How a nanobody meets a basic helix end and a greasy strand on a monooxygenase

Let me begin with an arginine. It sits on the target's surface at the end of a helix, just before the chain runs into a loop, and it carries a positive charge that a binder has to accommodate. Around it lie a histidine, a lysine and a threonine from the same stretch of the protein. A short way off, the surface changes character and offers a strand with a phenylalanine and a leucine.

The target is an antibiotic biosynthesis monooxygenase from Streptosporangiaceae, and the sequence shown may be only one domain of it. The binder is a nanobody, a single antibody domain that makes its contacts through three loops, CDR1, CDR2 and CDR3. Every structure and every ranking I describe is computed; nobody has measured binding here.

Target sequence: MTVRVLLRYRGSEDEIGAAFHTISRKLQGTPGLLGSELWRDIGDSRAFVVSSEWTSREAFDTWERGPDHKATTQPLRPYHDSAGGRAFELVEVVAAYR
Starting nanobody: QVQLQESGGGLVQAGGSLRLSCAASGSITVIAAAGWYRQAPGKEREFVAGINYFNGTDYADSVKGRFTISRDNAKNTVYLQMNSLKPEDTAVYYCAVTDFFITGVGRDIEGELDYWGQGTQVTVSS

The predicted pose of the binder on its target:
């Protein structure tokens, strides 16, 4: 089953956007990565979500435990938003329509 | 800056118990993942126990069934309950944490743990 990983960030759109693009260029070609998006909260212009989609939990786990994970994600780490209970979500896609 | 305050170490007889605490303060507002590591004189530092944001845990084989890692998010504190202590458990114990969310546990993610305590001595006499 495909999975989605959601991470929340807070800060300037320009800085978070630049960091997201830097990370996304490094992630091109990552086995099992289907795509990533940067979402801005409509009700709070300083609140963002990075959403990535993976072919499987195993593909995500393999990348997360890989030697480059910390360096690759570093540009966004200063902006992580640890407030509240949903700072990091990992979910399986159990149904979808397109 | 982040500060880690370790406590609960000391001298104990074999078969005894200790509870280590590691309280995080400063700019860290959540412990997303944590681990306990130990180093005996003349040996390399080794993984003891780890816990992730979802309370998934992992343990070194040598401590499994005897040690329990846990945390209290309201106090920003990680604990290591050590039961049935043996002389070979004698070491300096280090707490390590990160506020970046990851799903791995301490064995695979040591490099992800940004903040390390000063260490607390545990001595188990025979």
């Amino acid at each position: 089953m495909t999975v989605r990983v959601l991470l929340r960030y807070r800060g300037s759109e320009d800085e978070i956007g630049a960091a997201f693009h830097t990370i996304s260029r490094k992630l091109q070609g990552t086995p099992g990565l289907l795509g990533s998006e940067l979402w801005r909260d409509i009700g709070d212009s300083r609140a963002f979500v990075v959403s990535s989609e993976w072919t499987s939990r195993e593909a995500f786990d393999t990348w997360e435990r890989g030697p480059d994970h910390k360096a690759t994600t570093q540009p966004l780490r200063p902006y992580h938003d640890s407030a509240g209970g949903r700072a990091f979500e990992l979910v399986e896609v159990v149904a979808a329509y397109r | 800056q982040v500060q880690l305050q370790e406590s609960g170490g000391g001298l104990v007889q074999a078969g005894g118990s200790l509870r280590l605490s590691c309280a995080a303060s400063g700019s860290i507002t959540v412990i997303a993942a944590a681990g306990w590591y130990r180093q005996a004189p003349g040996k390399e530092r080794e993984f003891v126990a780890g816990i992730n944001y979802f309370n998934g845990t992992d343990y070194a084989d040598s401590v499994k069934g005897r040690f329990t890692i846990s945390r209290d998010n309201a106090k920003n504190t990680v604990y290591l309950q050590m039961n049935s202590l043996k002389p070979e458990d004698t070491a300096v114990y280090y707490c390590a944490v990160t506020d970046f969310f990851i799903t791995g546990v301490g064995r695979d993610i040591e490099g992800e743990l940004d903040y390390w305590g000063q260490g607390t001595q545990v001595t188990v006499s025979s």

Residues are counted straight along each chain, not by an antibody scheme. Our arginine is target Arg77, its neighbours are His69, Lys70 and Thr73, and the greasy strand holds Phe88 and Leu90. In the starting model, CDR1 touches target Ser82, CDR2 rests on Phe88, and CDR3 does most of the work, from Arg77 across to target Glu64. I call the best sequence so far the parent sequence, and each mutant is compared with it.

The first mutant carries p.Phe100Asn, in CDR3. It outperforms the starting sequence in silico and becomes the parent sequence. Binder Phe100 lies against target His69, Thr73 and Arg77. Asn100 hydrogen-bonds to His69 and Thr73 and still rests on Arg77. My inference is that a polar, uncharged side chain suits this polar patch better than a greasy ring does.

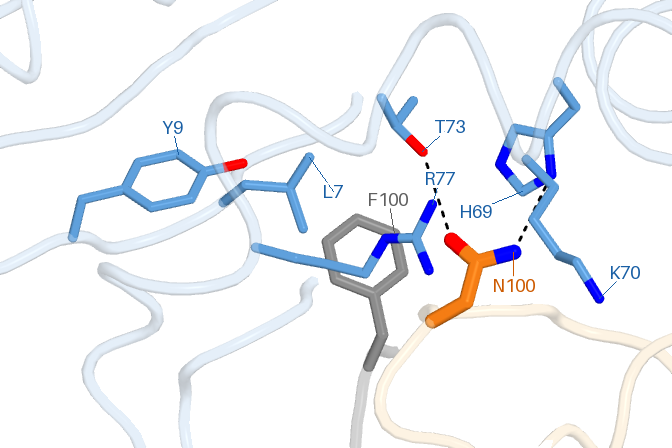
Close-up of p.Phe100Asn, old side chain in gray and new one in orange, with target residues in blue, among them His69, Lys70, Thr73 and Arg77. Here and below, any dashes link polar atoms that lie close in one sampled model; the discussion ignores those that don't recur across predictions.

Now a mutant with three substitutions: p.Thr29Asn in CDR1, and p.Gly104Tyr and p.Asp108Glu in CDR3. Together they are expected to make a stronger binder, and all three are carried forward. Thr29 offers only a backbone hydrogen bond to target Ser82. Asn29 keeps that, and its side chain also bonds to the backbone of Arg77, Pro78 and His80. Tyr104 covers Glu64 and Arg65, where glycine has no side chain to offer, while Glu108 makes only a light contact with Arg65. The gain belongs to the trio; this mutant cannot divide it.

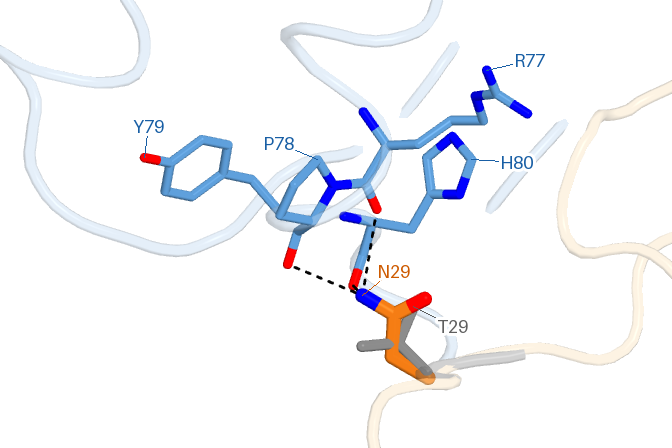
Close-up of p.Thr29Asn, with target residues Arg77, Pro78, Tyr79 and His80.

Position 29 returns in a mutant with p.Asn29Ile, p.Ile102Arg and p.Glu112Asp. It ranks far lower than the parent sequence in the predictions, so none of the three is kept. The model finds no dependable way to dock it, and new contacts cannot be read. What is at stake is clearer: isoleucine's side chain cannot make the hydrogen bonds that Asn29 makes to the target backbone. That may contribute, but the three changes are not separated.

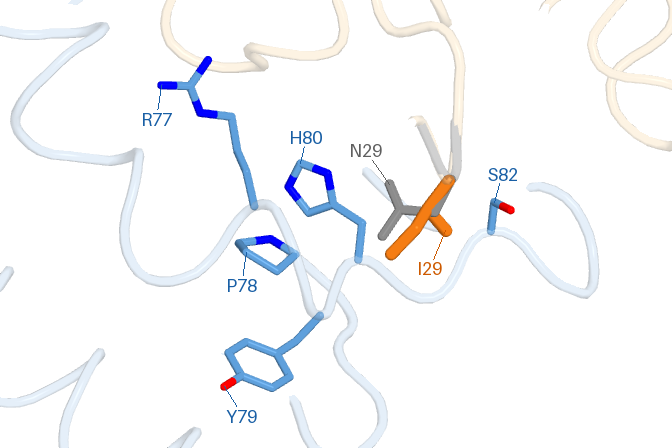
Close-up of p.Asn29Ile, laid onto the earlier design's pose, with target residues Arg77, Pro78, Tyr79, His80 and Ser82.

In CDR2, consider p.Asn55Gly. The computed ranking is about level with the parent sequence, which stays in place. Neither Asn55 nor Gly55 has a lasting contact with the target, so a neutral result is what one might expect. A few hydrogen bonds appear elsewhere, in CDR3, without lifting the prediction.

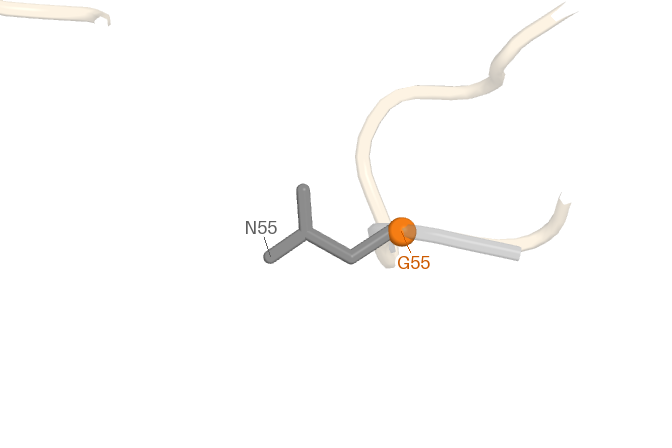
Close-up of p.Asn55Gly, where no target residue is close enough to be drawn.

Back to position 100, with p.Asn100Asp. On paper, an acid among His69, Lys70 and Arg77 sounds attractive. In silico, the mutant underperforms the parent sequence by a wide margin and is dropped. Asp100 does gain a salt bridge with Lys70 and a hydrogen bond to His69. Meanwhile CDR2 loosens: Tyr53 loses a hydrogen bond to the backbone of Arg86 and its packing against Ala87. Those losses may matter, but the contacts do not really explain so large a drop.

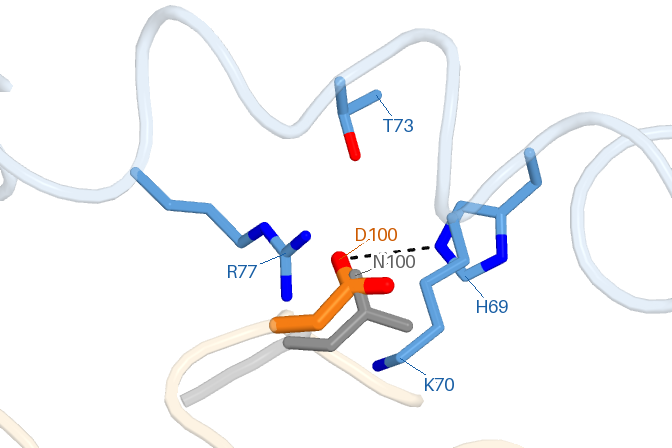
Close-up of p.Asn100Asp, with target residues His69, Lys70, Thr73 and Arg77.

The following mutant combines p.Tyr53His in CDR2 with p.Ile102Val and p.Thr103Glu in CDR3. It is expected to be a far weaker binder, and the parent sequence stands. Tyr53 starts out hydrogen-bonded to the backbone of target Gly85, Arg86 and Ala87 and resting on Ala87 and Phe88. Thr103 holds Glu64 through both backbone and side chain. The mutant has no trustworthy pose. A glutamate at 103 would bring a negative charge towards the negative Glu64, a plausible part of the trouble, though the blame cannot be assigned among three changes.

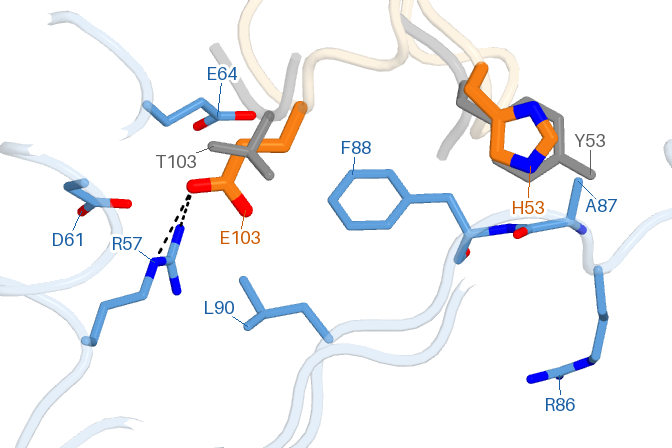
Close-up of p.Thr103Glu and p.Tyr53His, with target residues including Glu64, Arg86, Ala87 and Phe88.

Tyrosine 53 can also be tested alone, with p.Tyr53Gly. This mutant ranks lower than the parent sequence in the modelled comparison. Gly53 keeps no steady contact with the target, so the hydrogen bonds to the 85 to 87 backbone and the packing on Ala87 and Phe88 all go. The likely reason is simply the missing side chain.

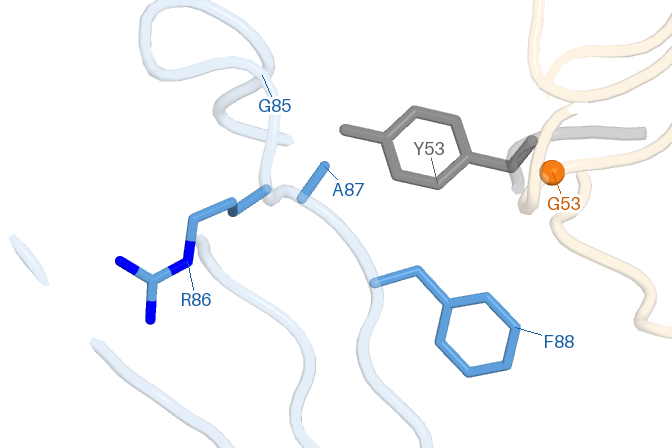
Close-up of p.Tyr53Gly, with target residues Gly85, Arg86, Ala87 and Phe88.

What about a long side chain there instead, p.Tyr53Lys? Computed binding falls far below that of the parent sequence. Lys53 still lies against Phe88, but Tyr53's hydrogen bonds and its contact with Ala87 are lost, and Asn29 gives up some of its own bonds. Length alone, I infer, does not replace an aromatic ring with a hydroxyl.

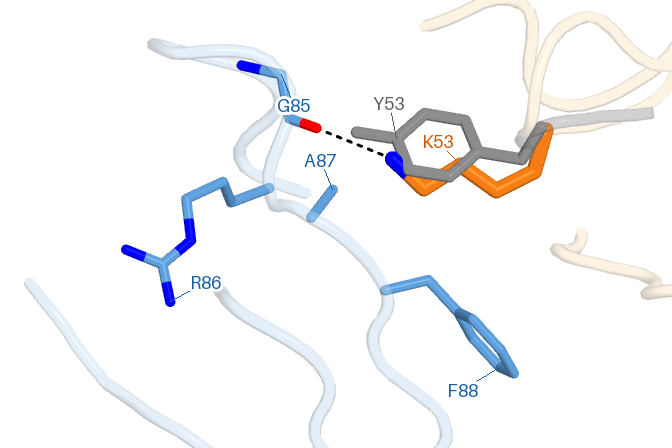
Close-up of p.Tyr53Lys, with target residues Gly85, Arg86, Ala87 and Phe88.

Three CDR3 substitutions come together in the mutant with p.Asp99Leu, p.Phe101Asp and p.Tyr104Ser. The prediction is much worse than for the parent sequence, and no reliable pose emerges. In the parent sequence, Asp99 pairs with Arg77, Phe101 nestles against Leu7, His80, Ala87 and Phe88, and Tyr104 covers Glu64 and Arg65. Putting a charge into Phe101's largely greasy surroundings probably hurts, but the combination hides each share.

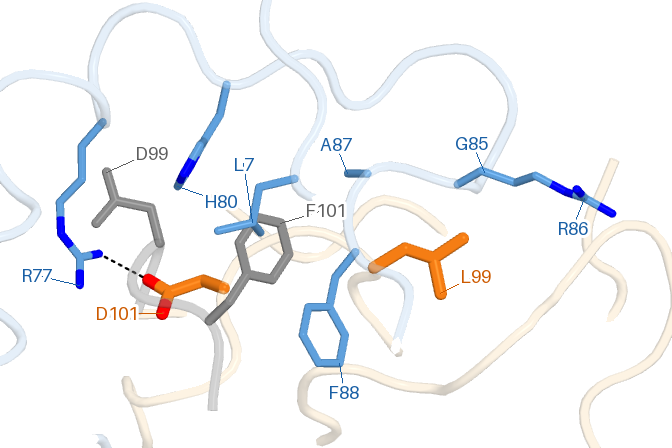
Close-up of p.Phe101Asp and p.Asp99Leu, with target residues including Leu7, Arg77, His80, Ala87 and Phe88.

One residue along is p.Ile102Asp, on its own. The mutant ranks far below the parent sequence in silico, again without a dependable pose. That is striking, because Ile102 makes only slight contact with Glu64, His69 and Phe88. A new negative charge close to Glu64 is a reasonable suspect.

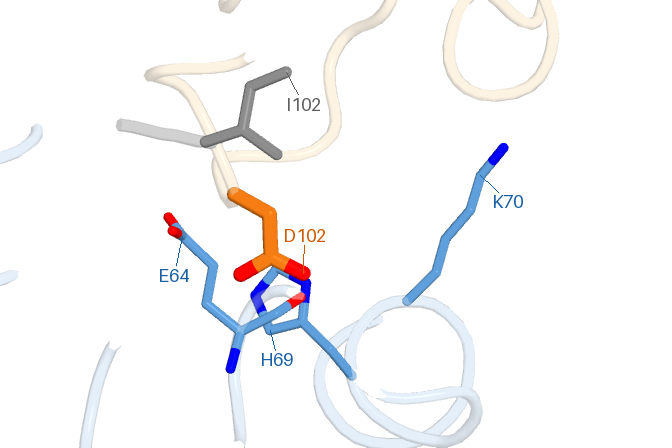
Close-up of p.Ile102Asp, laid onto the earlier design's pose, with target residues Glu64, His69 and Lys70.

In CDR2, p.Phe54Tyr adds a single hydroxyl. The mutant is expected to be a weaker binder than the parent sequence. Phe54 lies on Phe88, Glu89 and Leu90; Tyr54 hydrogen-bonds to the backbone of Phe88 and Leu90 but rests only on Phe88. The extra polarity may cost more greasy contact than its bonds repay.

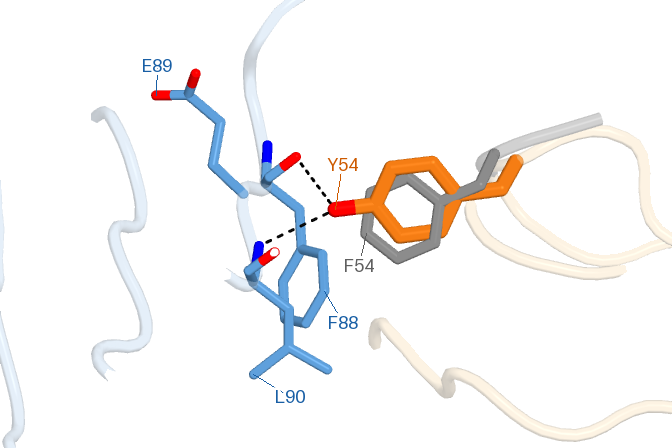
Close-up of p.Phe54Tyr, with target residues Phe88, Glu89 and Leu90.

For p.Thr103Asn, the contact list looks promising: the bonds to Glu64 remain, Arg57 and Asp61 are added as hydrogen-bond partners, and Leu90 is touched too. Yet the mutant underperforms the parent sequence in silico. The contacts do not explain this, and it is a useful warning against counting them.

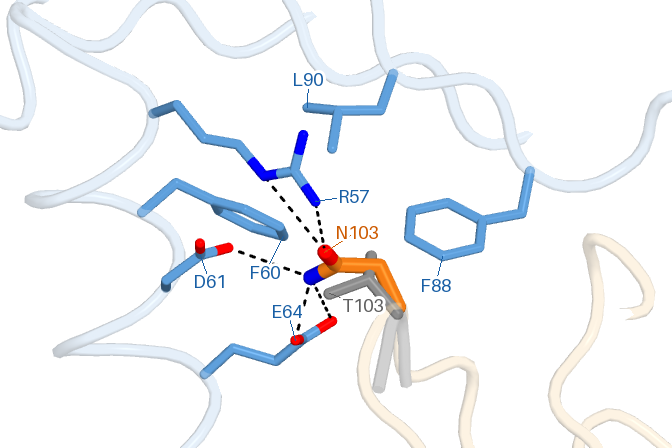
Close-up of p.Thr103Asn, with target residues including Arg57, Asp61, Glu64, Phe88 and Leu90.

At position 104, p.Tyr104Phe removes a hydroxyl and keeps the ring. The mutant is predicted to bind about as well as the parent sequence, so nothing changes hands. Both side chains pack against Glu64 and Arg65, which suggests that the ring matters here and the hydroxyl does not.

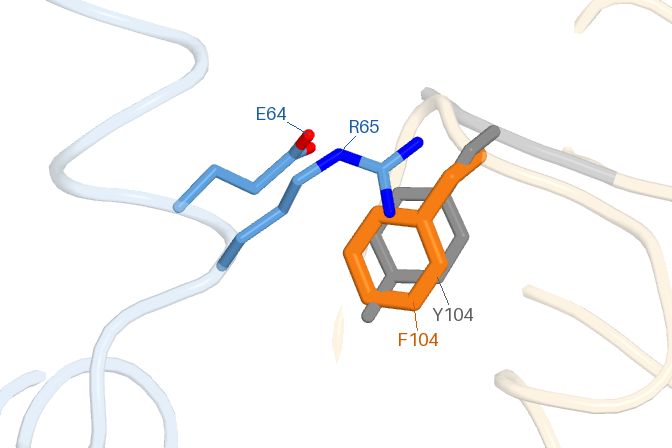
Close-up of p.Tyr104Phe, with target residues Glu64 and Arg65.

Tyrosine 53 comes up once more, as p.Tyr53Pro. Its computed rank is far lower than that of the parent sequence, and the model offers no confident docking. Proline cannot supply the tyrosine's side-chain hydrogen bonds to the backbone of Gly85, Arg86 and Ala87, which fits the other results at this position.

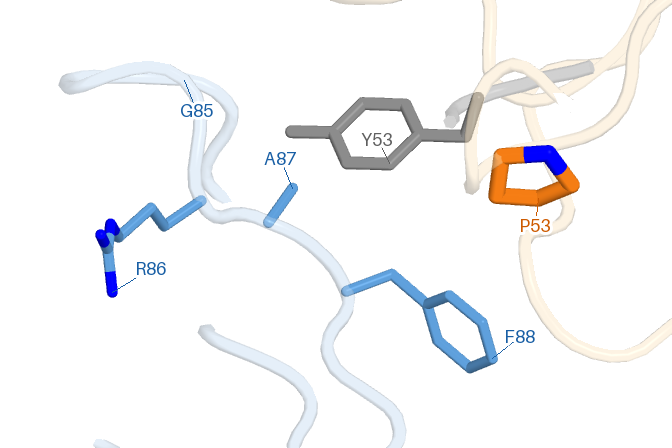
Close-up of p.Tyr53Pro, with target residues Gly85, Arg86, Ala87 and Phe88.

Further along CDR3 is p.Glu112Tyr. In the predictions it draws level with the parent sequence, which is retained. Glu112 only grazes Lys70, whereas Tyr112 packs on His69 and Lys70 and hydrogen-bonds to the backbone of Glu64. Asn29, however, loses its bond to the backbone of Arg77, so gain and loss may roughly cancel.

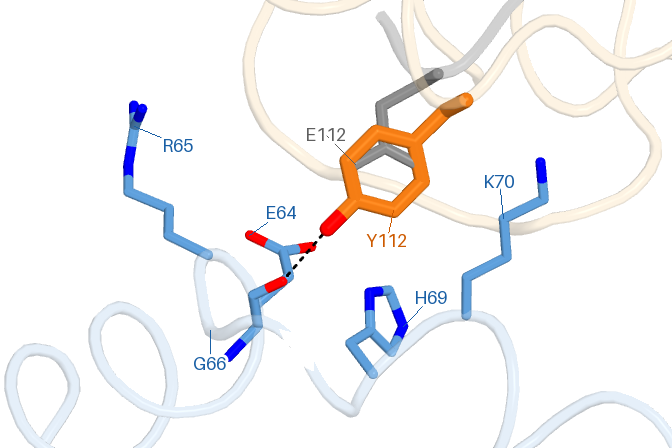
Close-up of p.Glu112Tyr, with target residues including Glu64, His69 and Lys70.

In CDR1, p.Val30Ser swaps a greasy side chain for a small polar one. The mutant ranks lower than the parent sequence in silico. Val30 packs on His80 and Ser82; Ser30 keeps only a hydrogen bond to Ser82, and neighbouring Asn29 loses two of its own. Less side-chain packing is the likeliest reason.

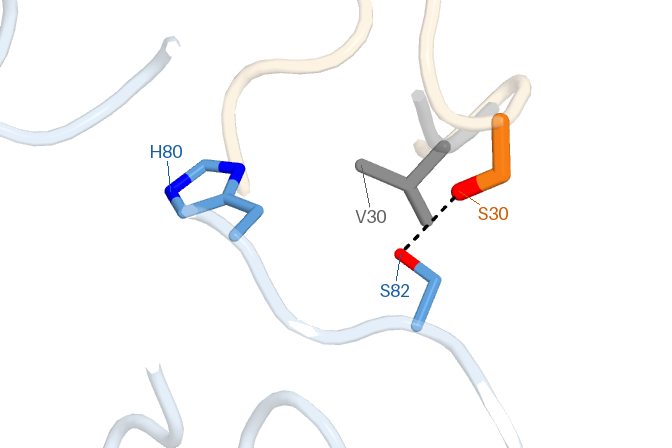
Close-up of p.Val30Ser, with target residues His80 and Ser82.

Position 104 again, now with p.Tyr104Asn. This one is expected to be a weaker binder than the parent sequence. Asn104 hardly reaches Glu64 and Arg65, which the tyrosine covers. With the ring gone, much of the contact goes too, in keeping with phenylalanine's neutral result.

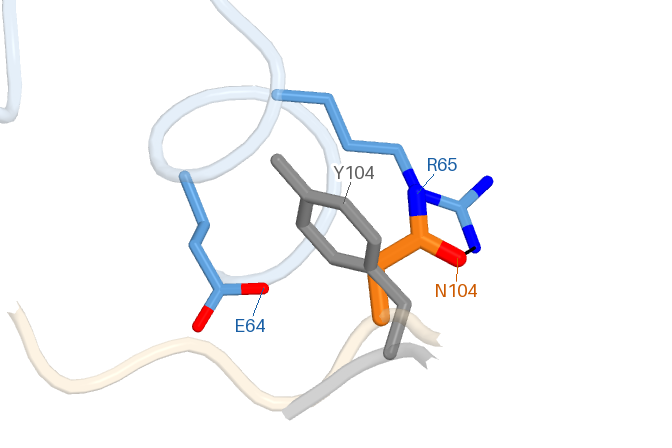
Close-up of p.Tyr104Asn, with target residues Glu64 and Arg65.

And position 54 again, with p.Phe54Leu. The mutant outperforms the parent sequence in silico, and the substitution is kept. Leu54 still packs on Phe88 and Leu90 but lets go of Glu89. A smaller, wholly greasy side chain seems to suit this strand, which also fits the poorer showing of tyrosine.

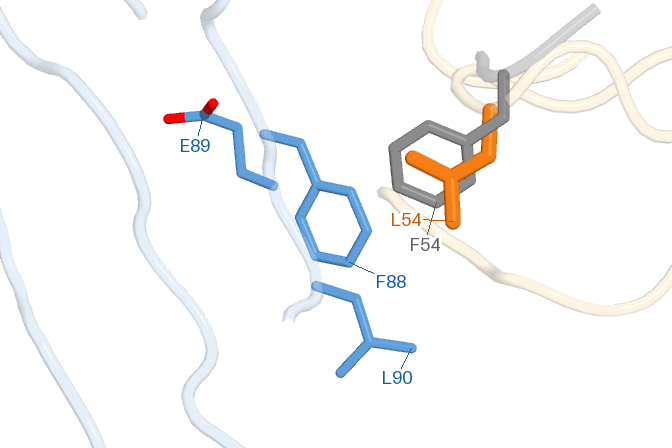
Close-up of p.Phe54Leu, with target residues Phe88, Glu89 and Leu90.

That mutant is the overall best. It carries p.Thr29Asn, p.Phe54Leu, p.Phe100Asn, p.Gly104Tyr and p.Asp108Glu, and is predicted to be a far stronger binder than the starting nanobody.

Best sequence: QVQLQESGGGLVQAGGSLRLSCAASGSINVIAAAGWYRQAPGKEREFVAGINYLNGTDYADSVKGRFTISRDNAKNTVYLQMNSLKPEDTAVYYCAVTDNFITYVGREIEGELDYWGQGTQVTVSS

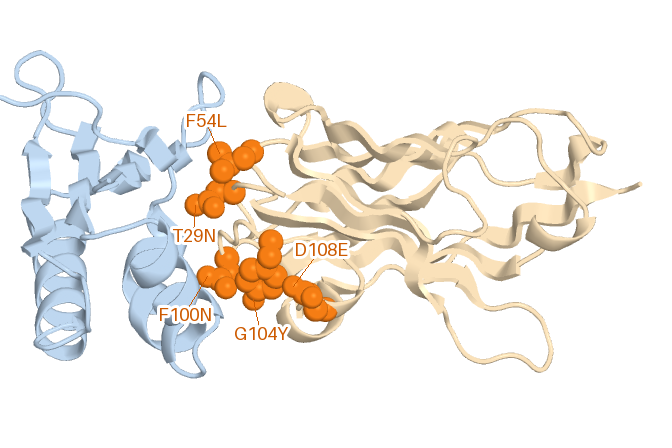
The whole final complex, target in pale blue and binder in pale orange, with side chains that differ from the start as orange spheres.

So what does this target want from a binder? The predictions favor a tyrosine at binder position 53, facing the backbone of Gly85 to Ala87; every replacement tried there ranks lower, though histidine was only seen in company. Beside it, position 54 favors a purely greasy side chain against Phe88 and Leu90, leucine above phenylalanine, and valine at 30 does better than serine. Near His69, Lys70 and Arg77, position 100 favors a neutral amide over both a greasy ring and an acid. Asparagine at 29 looks helpful for the backbone around Arg77, but it was only tested alongside other changes.

Around Glu64, threonine at 103 is favored over asparagine, and an aromatic ring at 104 over a small polar side chain. Avoid an acid at 102, and be wary of one at 101 or 103, where the evidence comes from combined changes. Positions 55 and 112 look more forgiving. And remember Asp100 and Asn103: both gain contacts and still rank lower, so a new bond on the list is no promise of better predicted binding.